# Redesigning a minibinder for the ribonuclease P protein

The target is the ribonuclease P protein component from Candidatus Falkowbacteria.

Target sequence: MLPKENRITKKNEFDAFFGKEFKRAGGYSVSSKNFVIKSIMKKDGKSRIGFIINTKVDKRASVRNKIKRQVREVFHMNLNNLKKTVEILVVIQKGAKSLDFGQIEEEIVDLLKKMQLL

Starting binder sequence: MKELSVEEFKELFEKFKKVKSIEEIKKLAKDYGVILYPGEDEDESEEMRWMNAMYAFLADYELALN

Predicted structure:
Amino acid sequence: MLPKENRITKKNEFDAFFGKEFKRAGGYSVSSKNFVIKSIMKKDGKSRIGFIINTKVDKRASVRNKIKRQVREVFHMNLNNLKKTVEILVVIQKGAKSLDFGQIEEEIVDLLKKMQLL
Amino acid sequence: MKELSVEEFKELFEKFKKVKSIEEIKKLAKDYGVILYPGEDEDESEEMRWMNAMYAFLADYELALN
Repeated sequence: MLPKENRITKKNEFDAFFGKEFKRAGGYSVSSKNFVIKSIMKKDGKSRIGFIINTKVDKRASVRNKIKRQVREVFHMNLNNLKKTVEILVVIQKGAKSLDFGQIEEEIVDLLKKMQLL
Repeated sequence: MKELSVEEFKELFEKFKKVKSIEEIKKLAKDYGVILYPGEDEDESEEMRWMNAMYAFLADYELALN
């Protein structure tokens, strides 16, 4: 399970991924059909990841929680392999509902490689 | 979902940065015609669920612009 110290939990930390502040921070974004991943480089500290899932993915909280846990596990598996210290926001989109864990892992890993983080 | 102009989106986000309560989030969404879908995530406080609903809207809007 991804440690709490590696999770984004505060509103002002999420705010950094939107608007002018994101661009000023040198923020970088990649996307696929099922995920948007945004990153902001850090000088020091620990990498942290926040997760946003829209209820449009599924109205049932149990389904959304399962998908979110699967996505978090992929980041936990890759945490020590990240090439840089980063803040990451993951936006989980409607299509993710149809994916099994292996498909989620493959798609996220491919996006992280495109971001030069793996 | 209501379409916002780029200017309305920027105004919404700037105001959202200043909100401090669920009631303020609800009012802000109503003022801009935004429908929010807070979840029932057991690992999140009620405030976080409402905050994440707004962030999901903002993220969807930004994606549609690009």

All structures and binding effects described here are computed predictions, not laboratory measurements.

## Step 1: F13R + A59G

With F13R + A59G, predicted affinity falls. In the starting binder, F13 on helix 1 rests against target D15 and F18, while A59 on helix 3 meets target F18 and V91. The variant cannot be placed reliably. Lost nonpolar contact around target F18 is a plausible cause, and glycine may also loosen the helix. Neither change is kept.

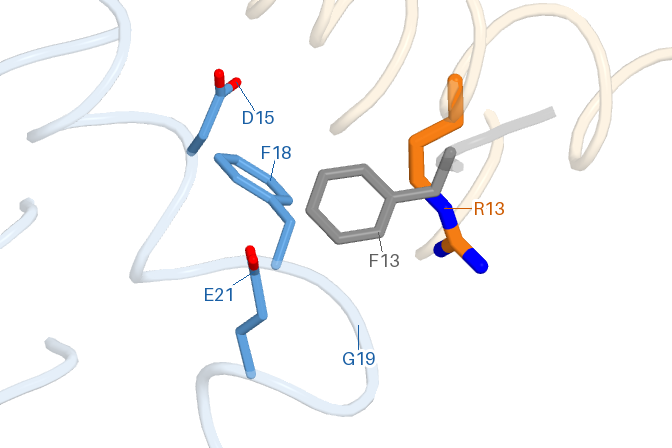
Binder F13R near target D15, F18, G19 and E21, with the old side chain gray, the new one orange and target residues blue. Each close-up shows one of several predicted models, with close polar atoms joined by dashes; the text counts only contacts that most of the models share.

## Step 2: K17M + Y55L

K17M + Y55L lowers predicted affinity. Binder Y55, on helix 3, lies against target K11, F14, D15, F18 and I52, hydrogen-bonding to D15 and the K11 backbone. Binder K17, on helix 1, forms a salt bridge with target E21. Leucine lacks the ring and hydroxyl, and methionine lacks the charge. Either loss could matter, but the variant's position is uncertain. The starting design stays.

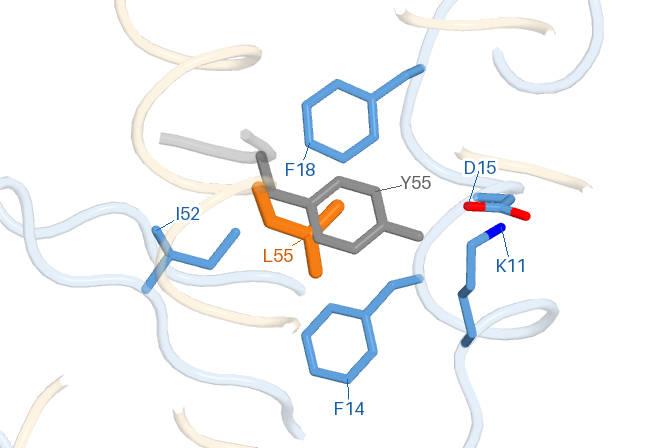
Binder Y55L among target K11, F14, D15, F18 and I52.

## Step 3: Y55D

Y55D alone makes predicted affinity fall sharply and is discarded. No dependable binding geometry emerges. Aspartate is probably too short and polar to cover target F14, F18 and I52 as tyrosine does, and target D15 may repel its negative charge.

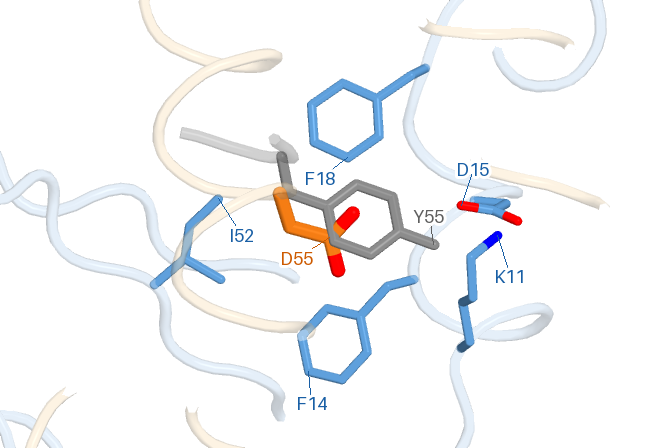
Binder Y55D with target K11, F14, D15, F18 and I52.

## Step 4: Y55K

Y55K brings another steep fall in predicted affinity, again without a reliable pose. Lysine could in principle pair with target D15, yet neither charge substitutes for tyrosine. This suggests that the site needs a broad ring that also hydrogen-bonds at its edge. Binder Y55 stays.

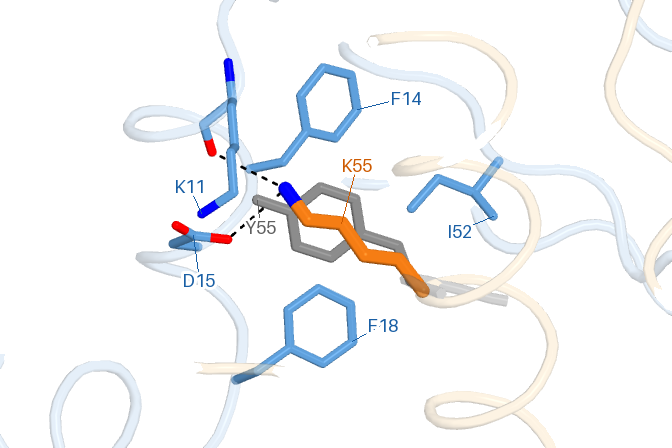
Binder Y55K beside target K11, F14, D15, F18 and I52.

## Step 5: F16Q + L58W

After F16Q + L58W, predicted affinity falls. Binder F16, on helix 1, lies along target K11 and makes a backbone hydrogen bond with it; binder L58, on helix 3, touches target F18. Glutamine may cover the lysine's hydrocarbon stem poorly, or tryptophan may crowd the interface. The new complex is too uncertain to decide, and both changes are dropped.

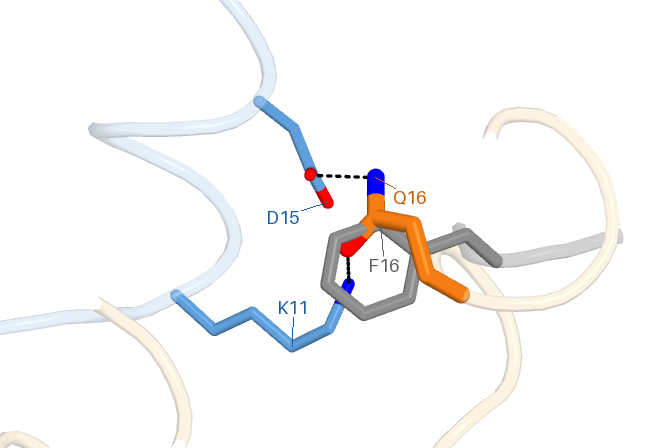
Binder F16Q near target K11 and D15.

## Step 6: K17M + A59L + L63K

K17M + A59L + L63K leaves predicted affinity about level. Binder M17 gives up the salt bridge to target E21 and the backbone bond to K11, but touches F18 as well as D15. Binder L59 keeps alanine's partners, target F18 and V91, while position 63 leaves target V36 and only grazes Q93. Elsewhere, binder V19 gains a backbone bond to target K11 as binder Y55 loses its bond there. Gains and losses may cancel, and the starting design stands.

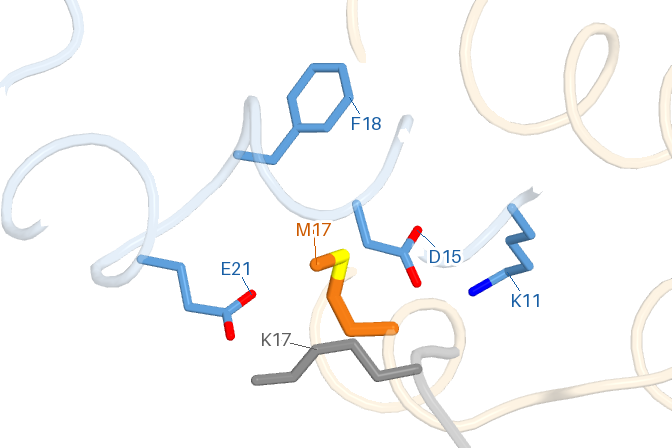
Binder K17M with target K11, D15, F18 and E21.

## Step 7: L63K

With L63K by itself, predicted affinity rises, making this the best design so far. On helix 3, the lysine leans on target V36 just as leucine does, and binder E62 loses its hydrogen bond to the target G19 backbone. These contacts do not explain the gain. The result does suggest that K17M, A59L or both offset a benefit in step 6.

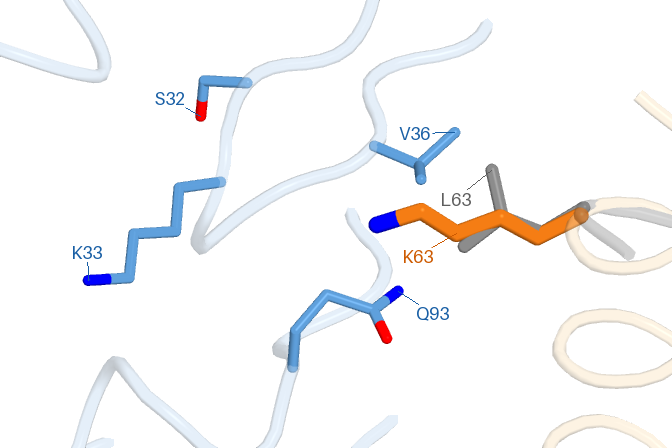
Binder L63K near target S32, K33, V36 and Q93.

## Step 8: D43E + D60E

Adding D43E + D60E raises predicted affinity, and both are carried forward. Binder D60, on helix 3, only brushes target N54 and Q93, whereas E60 forms a salt bridge with target K56. In the binder's loop, position 43 goes from no lasting contact to light contact with target N65 and R72. Glutamate's extra methylene plausibly brings the charge within reach of basic partners, although neither change is tested alone.

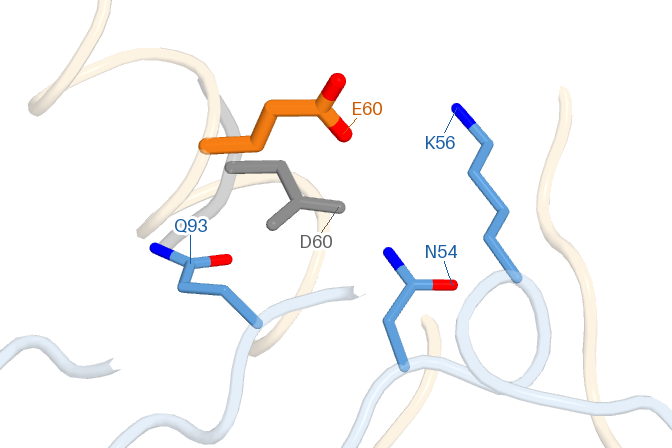
Binder D60E with target N54, K56 and Q93.

## Step 9: F13Y

F13Y sends predicted affinity sharply down. The tyrosine still touches target F18 and G19, and it replaces packing against D15 with hydrogen bonds to the D15 and F18 backbones. Among other shifts, binder K17 loses its packing against target D15, and binder E62 against target F18. The hydroxyl may cost more in shed water and displaced neighbors than its bonds repay. Binder F13 is retained.

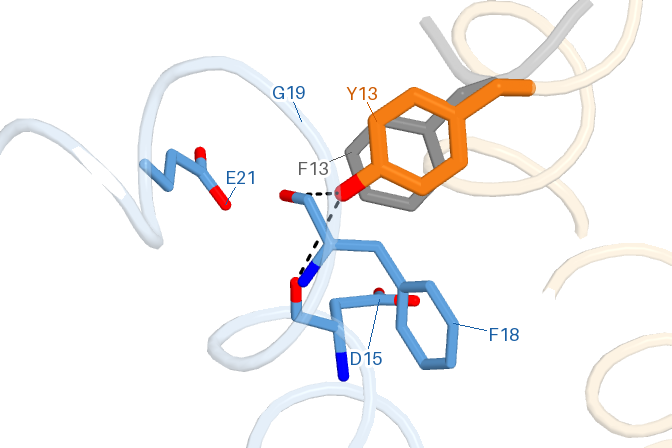
Binder F13Y beside target D15, F18, G19 and E21.

## Step 10: K17F

K17F causes a large fall in predicted affinity. Phenylalanine preserves the backbone bond to target K11 and the contact with D15, but cannot form the salt bridge with E21. Binder Y37 also shifts from target T55 and K56 toward K59 and R64. The lost charge may contribute, but the milder result with methionine in step 6 suggests that the ring's bulk matters too. Lysine stays.

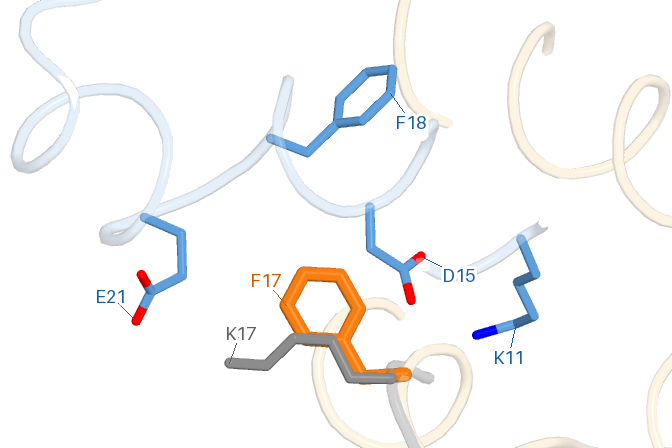
Binder K17F among target K11, D15, F18 and E21.

## Step 11: K18I + V19A + A59R

With K18I + V19A + A59R, predicted affinity drops steeply. Binder K18 and V19, where helix 1 ends, only skim target K11, whereas binder A59 sits against target F18 and V91. A long, charged arginine seems ill suited to that nonpolar spot, but the changes come together and yield no trustworthy pose. None is kept.

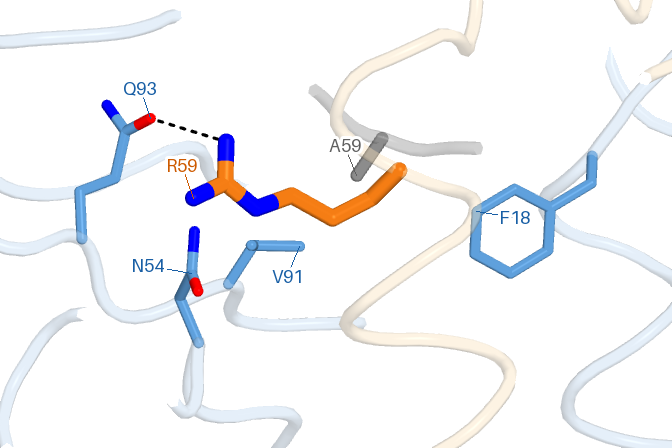
Binder A59R near target F18, N54, V91 and Q93.

## Step 12: D41H + L58K + E60G

D41H + L58K + E60G lowers predicted affinity greatly and is set aside. In the best design so far, loop residue D41 hydrogen-bonds to target N65 and pairs with K68, binder E60 pairs with target K56, and binder L58 covers target F18. The variant's placement is unresolved. Removing acids and adding a lysine probably makes a poor match for this basic surface.

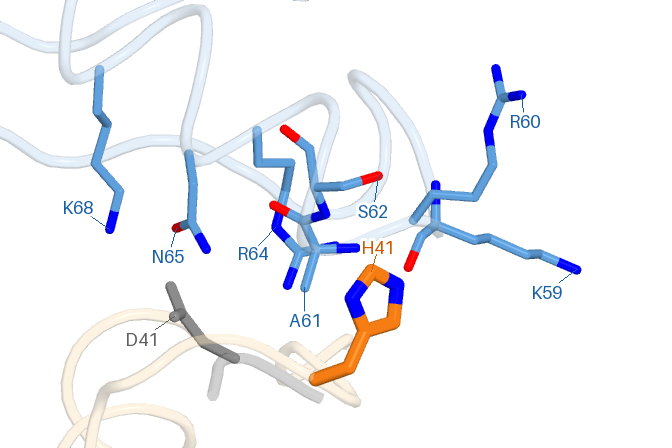
Binder D41H, with the variant laid onto the earlier design's pose, near target A61, R64, N65 and K68.

## Step 13: D41L + Y55K + A59F

Under D41L + Y55K + A59F, predicted affinity falls heavily, and no convincing complex is found. Y55K is already harmful alone in step 4. In addition, binder L41 cannot form aspartate's bonds to target N65 and K68, and binder F59 may crowd target F18 and V91, though their separate costs are unknown. All are discarded.

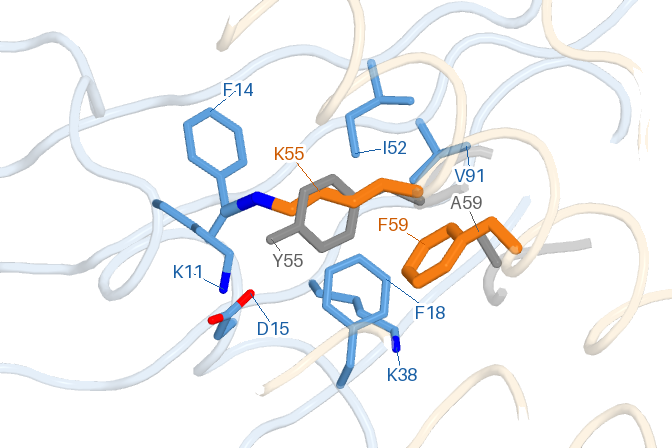
Binder Y55K + A59F with target K11, F14, D15, F18, K38, I52 and V91.

## Step 14: E3N + E44Y + N52I

E3N + E44Y + N52I lifts predicted affinity and becomes the best design so far. Binder loop position 44 trades a salt bridge with target K68 for packing against T9. On helix 3, binder N52 scarcely reaches target I52, while the new isoleucine settles against target F14. Binder M48 also gains contact with target K11 and F14, and binder E43 pairs with target R7. Binder position 3 makes no persistent contact either way. Better nonpolar coverage is a reasonable explanation, but the credit belongs to the set.

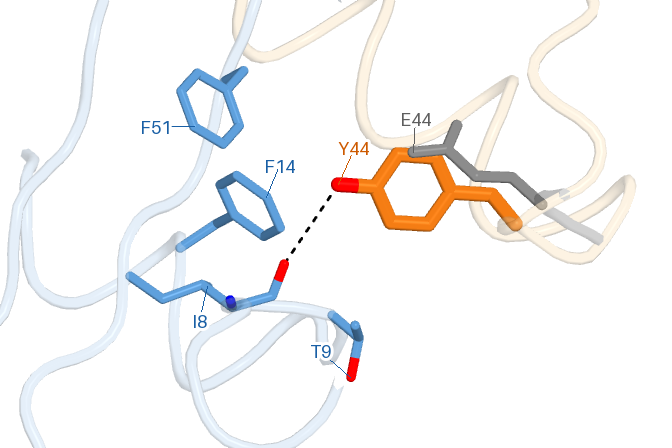
Binder E44Y, with the old binder laid onto the new pose, near target I8, T9, F14 and F51.

## Step 15: V19I + A59L

V19I + A59L produces a steep fall in predicted affinity and is rejected. Binder position 19 still only grazes target K11. Binder L59 reaches target I52 as well as F18 and V91, but binder L58 loses target F18, and binder F13 loses target D15 and G19. Leucine may wedge its neighbors away. Since the combination containing A59L in step 6 is roughly neutral, the surrounding sequence or V19I may also matter.

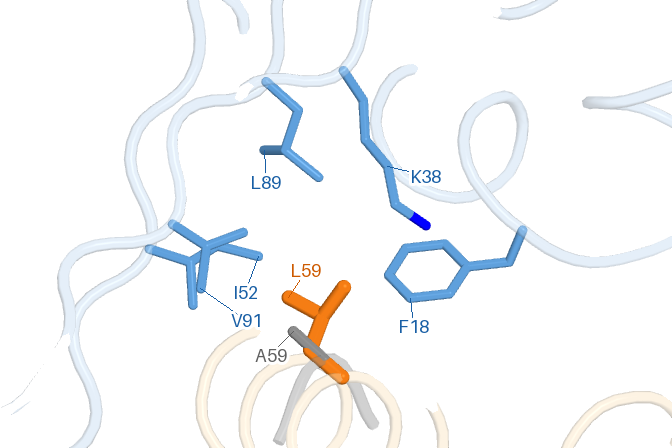
Binder A59L among target F18, K38, I52, L89 and V91.

## Step 16: M51Y

With M51Y, predicted affinity rises, and the change is kept. Both side chains extend from helix 3 to target K11, but a flat ring may support the lysine's stem better. The binder's loop also adjusts: E40 gains a backbone hydrogen bond with target R64, and binder E42 meets target N65 and pairs with R69. These gains may outweigh the packing lost between binder Y37 and target T55, and between binder Y55 and target K11.

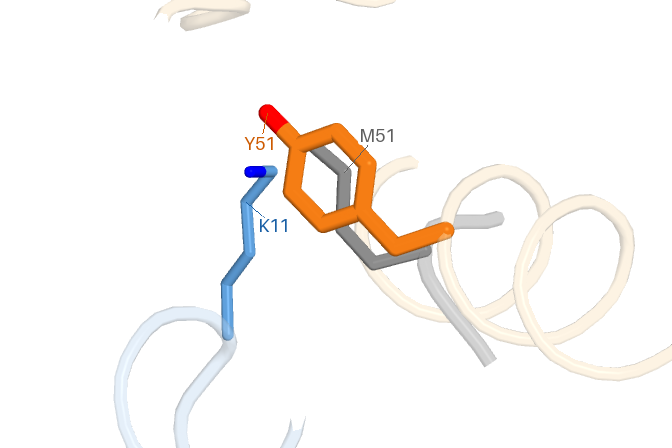
Binder M51Y beside target K11.

## Step 17: Y44D + Y55L

Y44D + Y55L cuts predicted affinity sharply. Binder D44 exchanges tyrosine's light contacts for a salt bridge with target K68. Binder L55 still touches target F14 and F18, but loses contact with target I52 and the hydrogen bonds to D15 and the K11 backbone. Earlier steps make the loss of Y55 the likelier cause, although it is not isolated here. Both tyrosines stay.

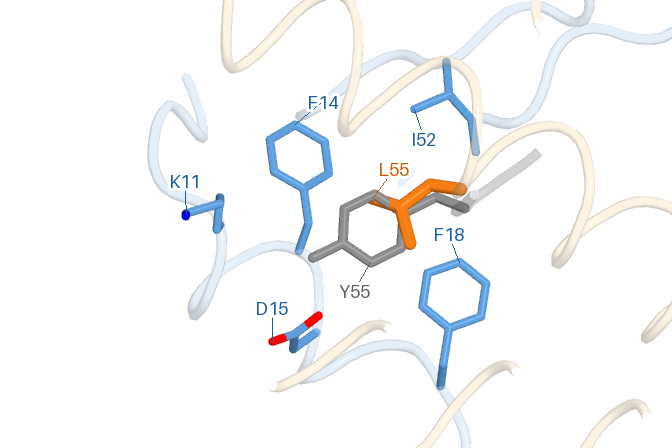
Binder Y55L with target K11, F14, D15, F18 and I52.

## Step 18: F16L + E40A + Y51H

Following F16L + E40A + Y51H, predicted affinity falls. Binder L16 keeps the backbone bond to target K11 but no longer packs against it, while binder H51 still does. Binder A40 preserves the backbone bond to target R64. Thinner coverage of target K11, or less negative charge in the loop, could account for the decline. The changes are not adopted.

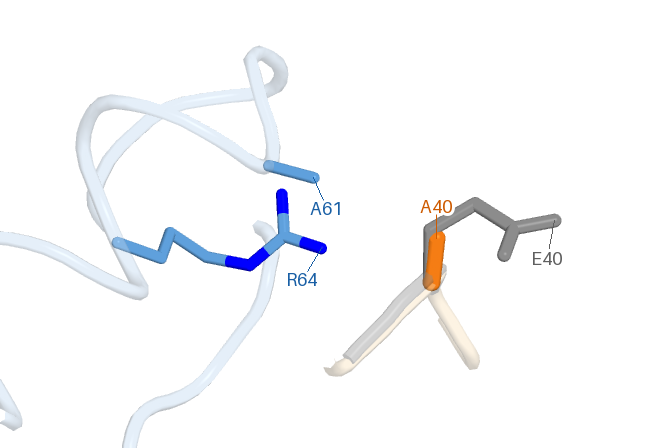
Binder E40A near target A61 and R64.

## The final design

The best design overall comes from step 16 and carries E3N + D43E + E44Y + M51Y + N52I + D60E + L63K. Its predicted affinity is far above that of the start, and its interface is modelled with confidence.

Final binder sequence: MKNLSVEEFKELFEKFKKVKSIEEIKKLAKDYGVILYPGEDEEYSEEMRWYIAMYAFLAEYEKALN

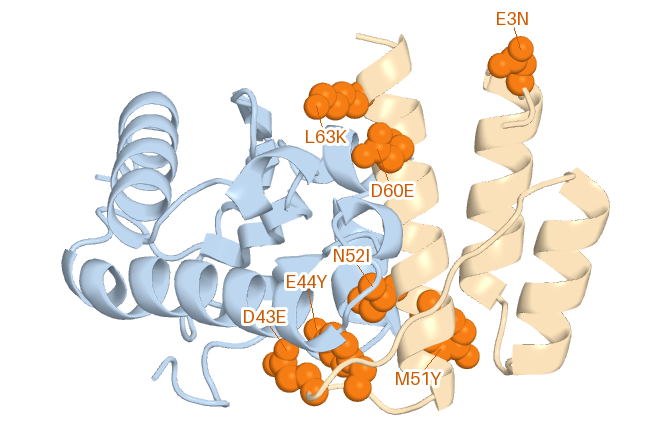
The whole final complex, with the target pale blue, the binder pale orange and side chains that differ from the start as orange spheres.

## What this target wants from a binder

The predictions favor close nonpolar coverage of target F14 and F18, centered on binder Y55, which combines a ring with hydrogen bonds. Around it, binder M48 and I52 meet target F14, binder F13 and L58 meet target F18, and the small A59 fits against target V91. Aromatic rings at binder positions 16 and 51 suit target K11, and lysine remains the preferred residue at 17.

They also favor acids facing the target's basic side chains. Binder D41, E42 and E43 together engage target K68, R69 and R72, and binder E62 pairs with target K38. Binder E60 and K63 accompany predicted gains, although neither is a steady contact in the final model.

The clearest things to avoid are a charge at binder position 55, tyrosine at 13 and phenylalanine at 17. On the weaker evidence of combined changes, the predictions also discourage leucine at 55, replacing A59, and removing the acid at 41.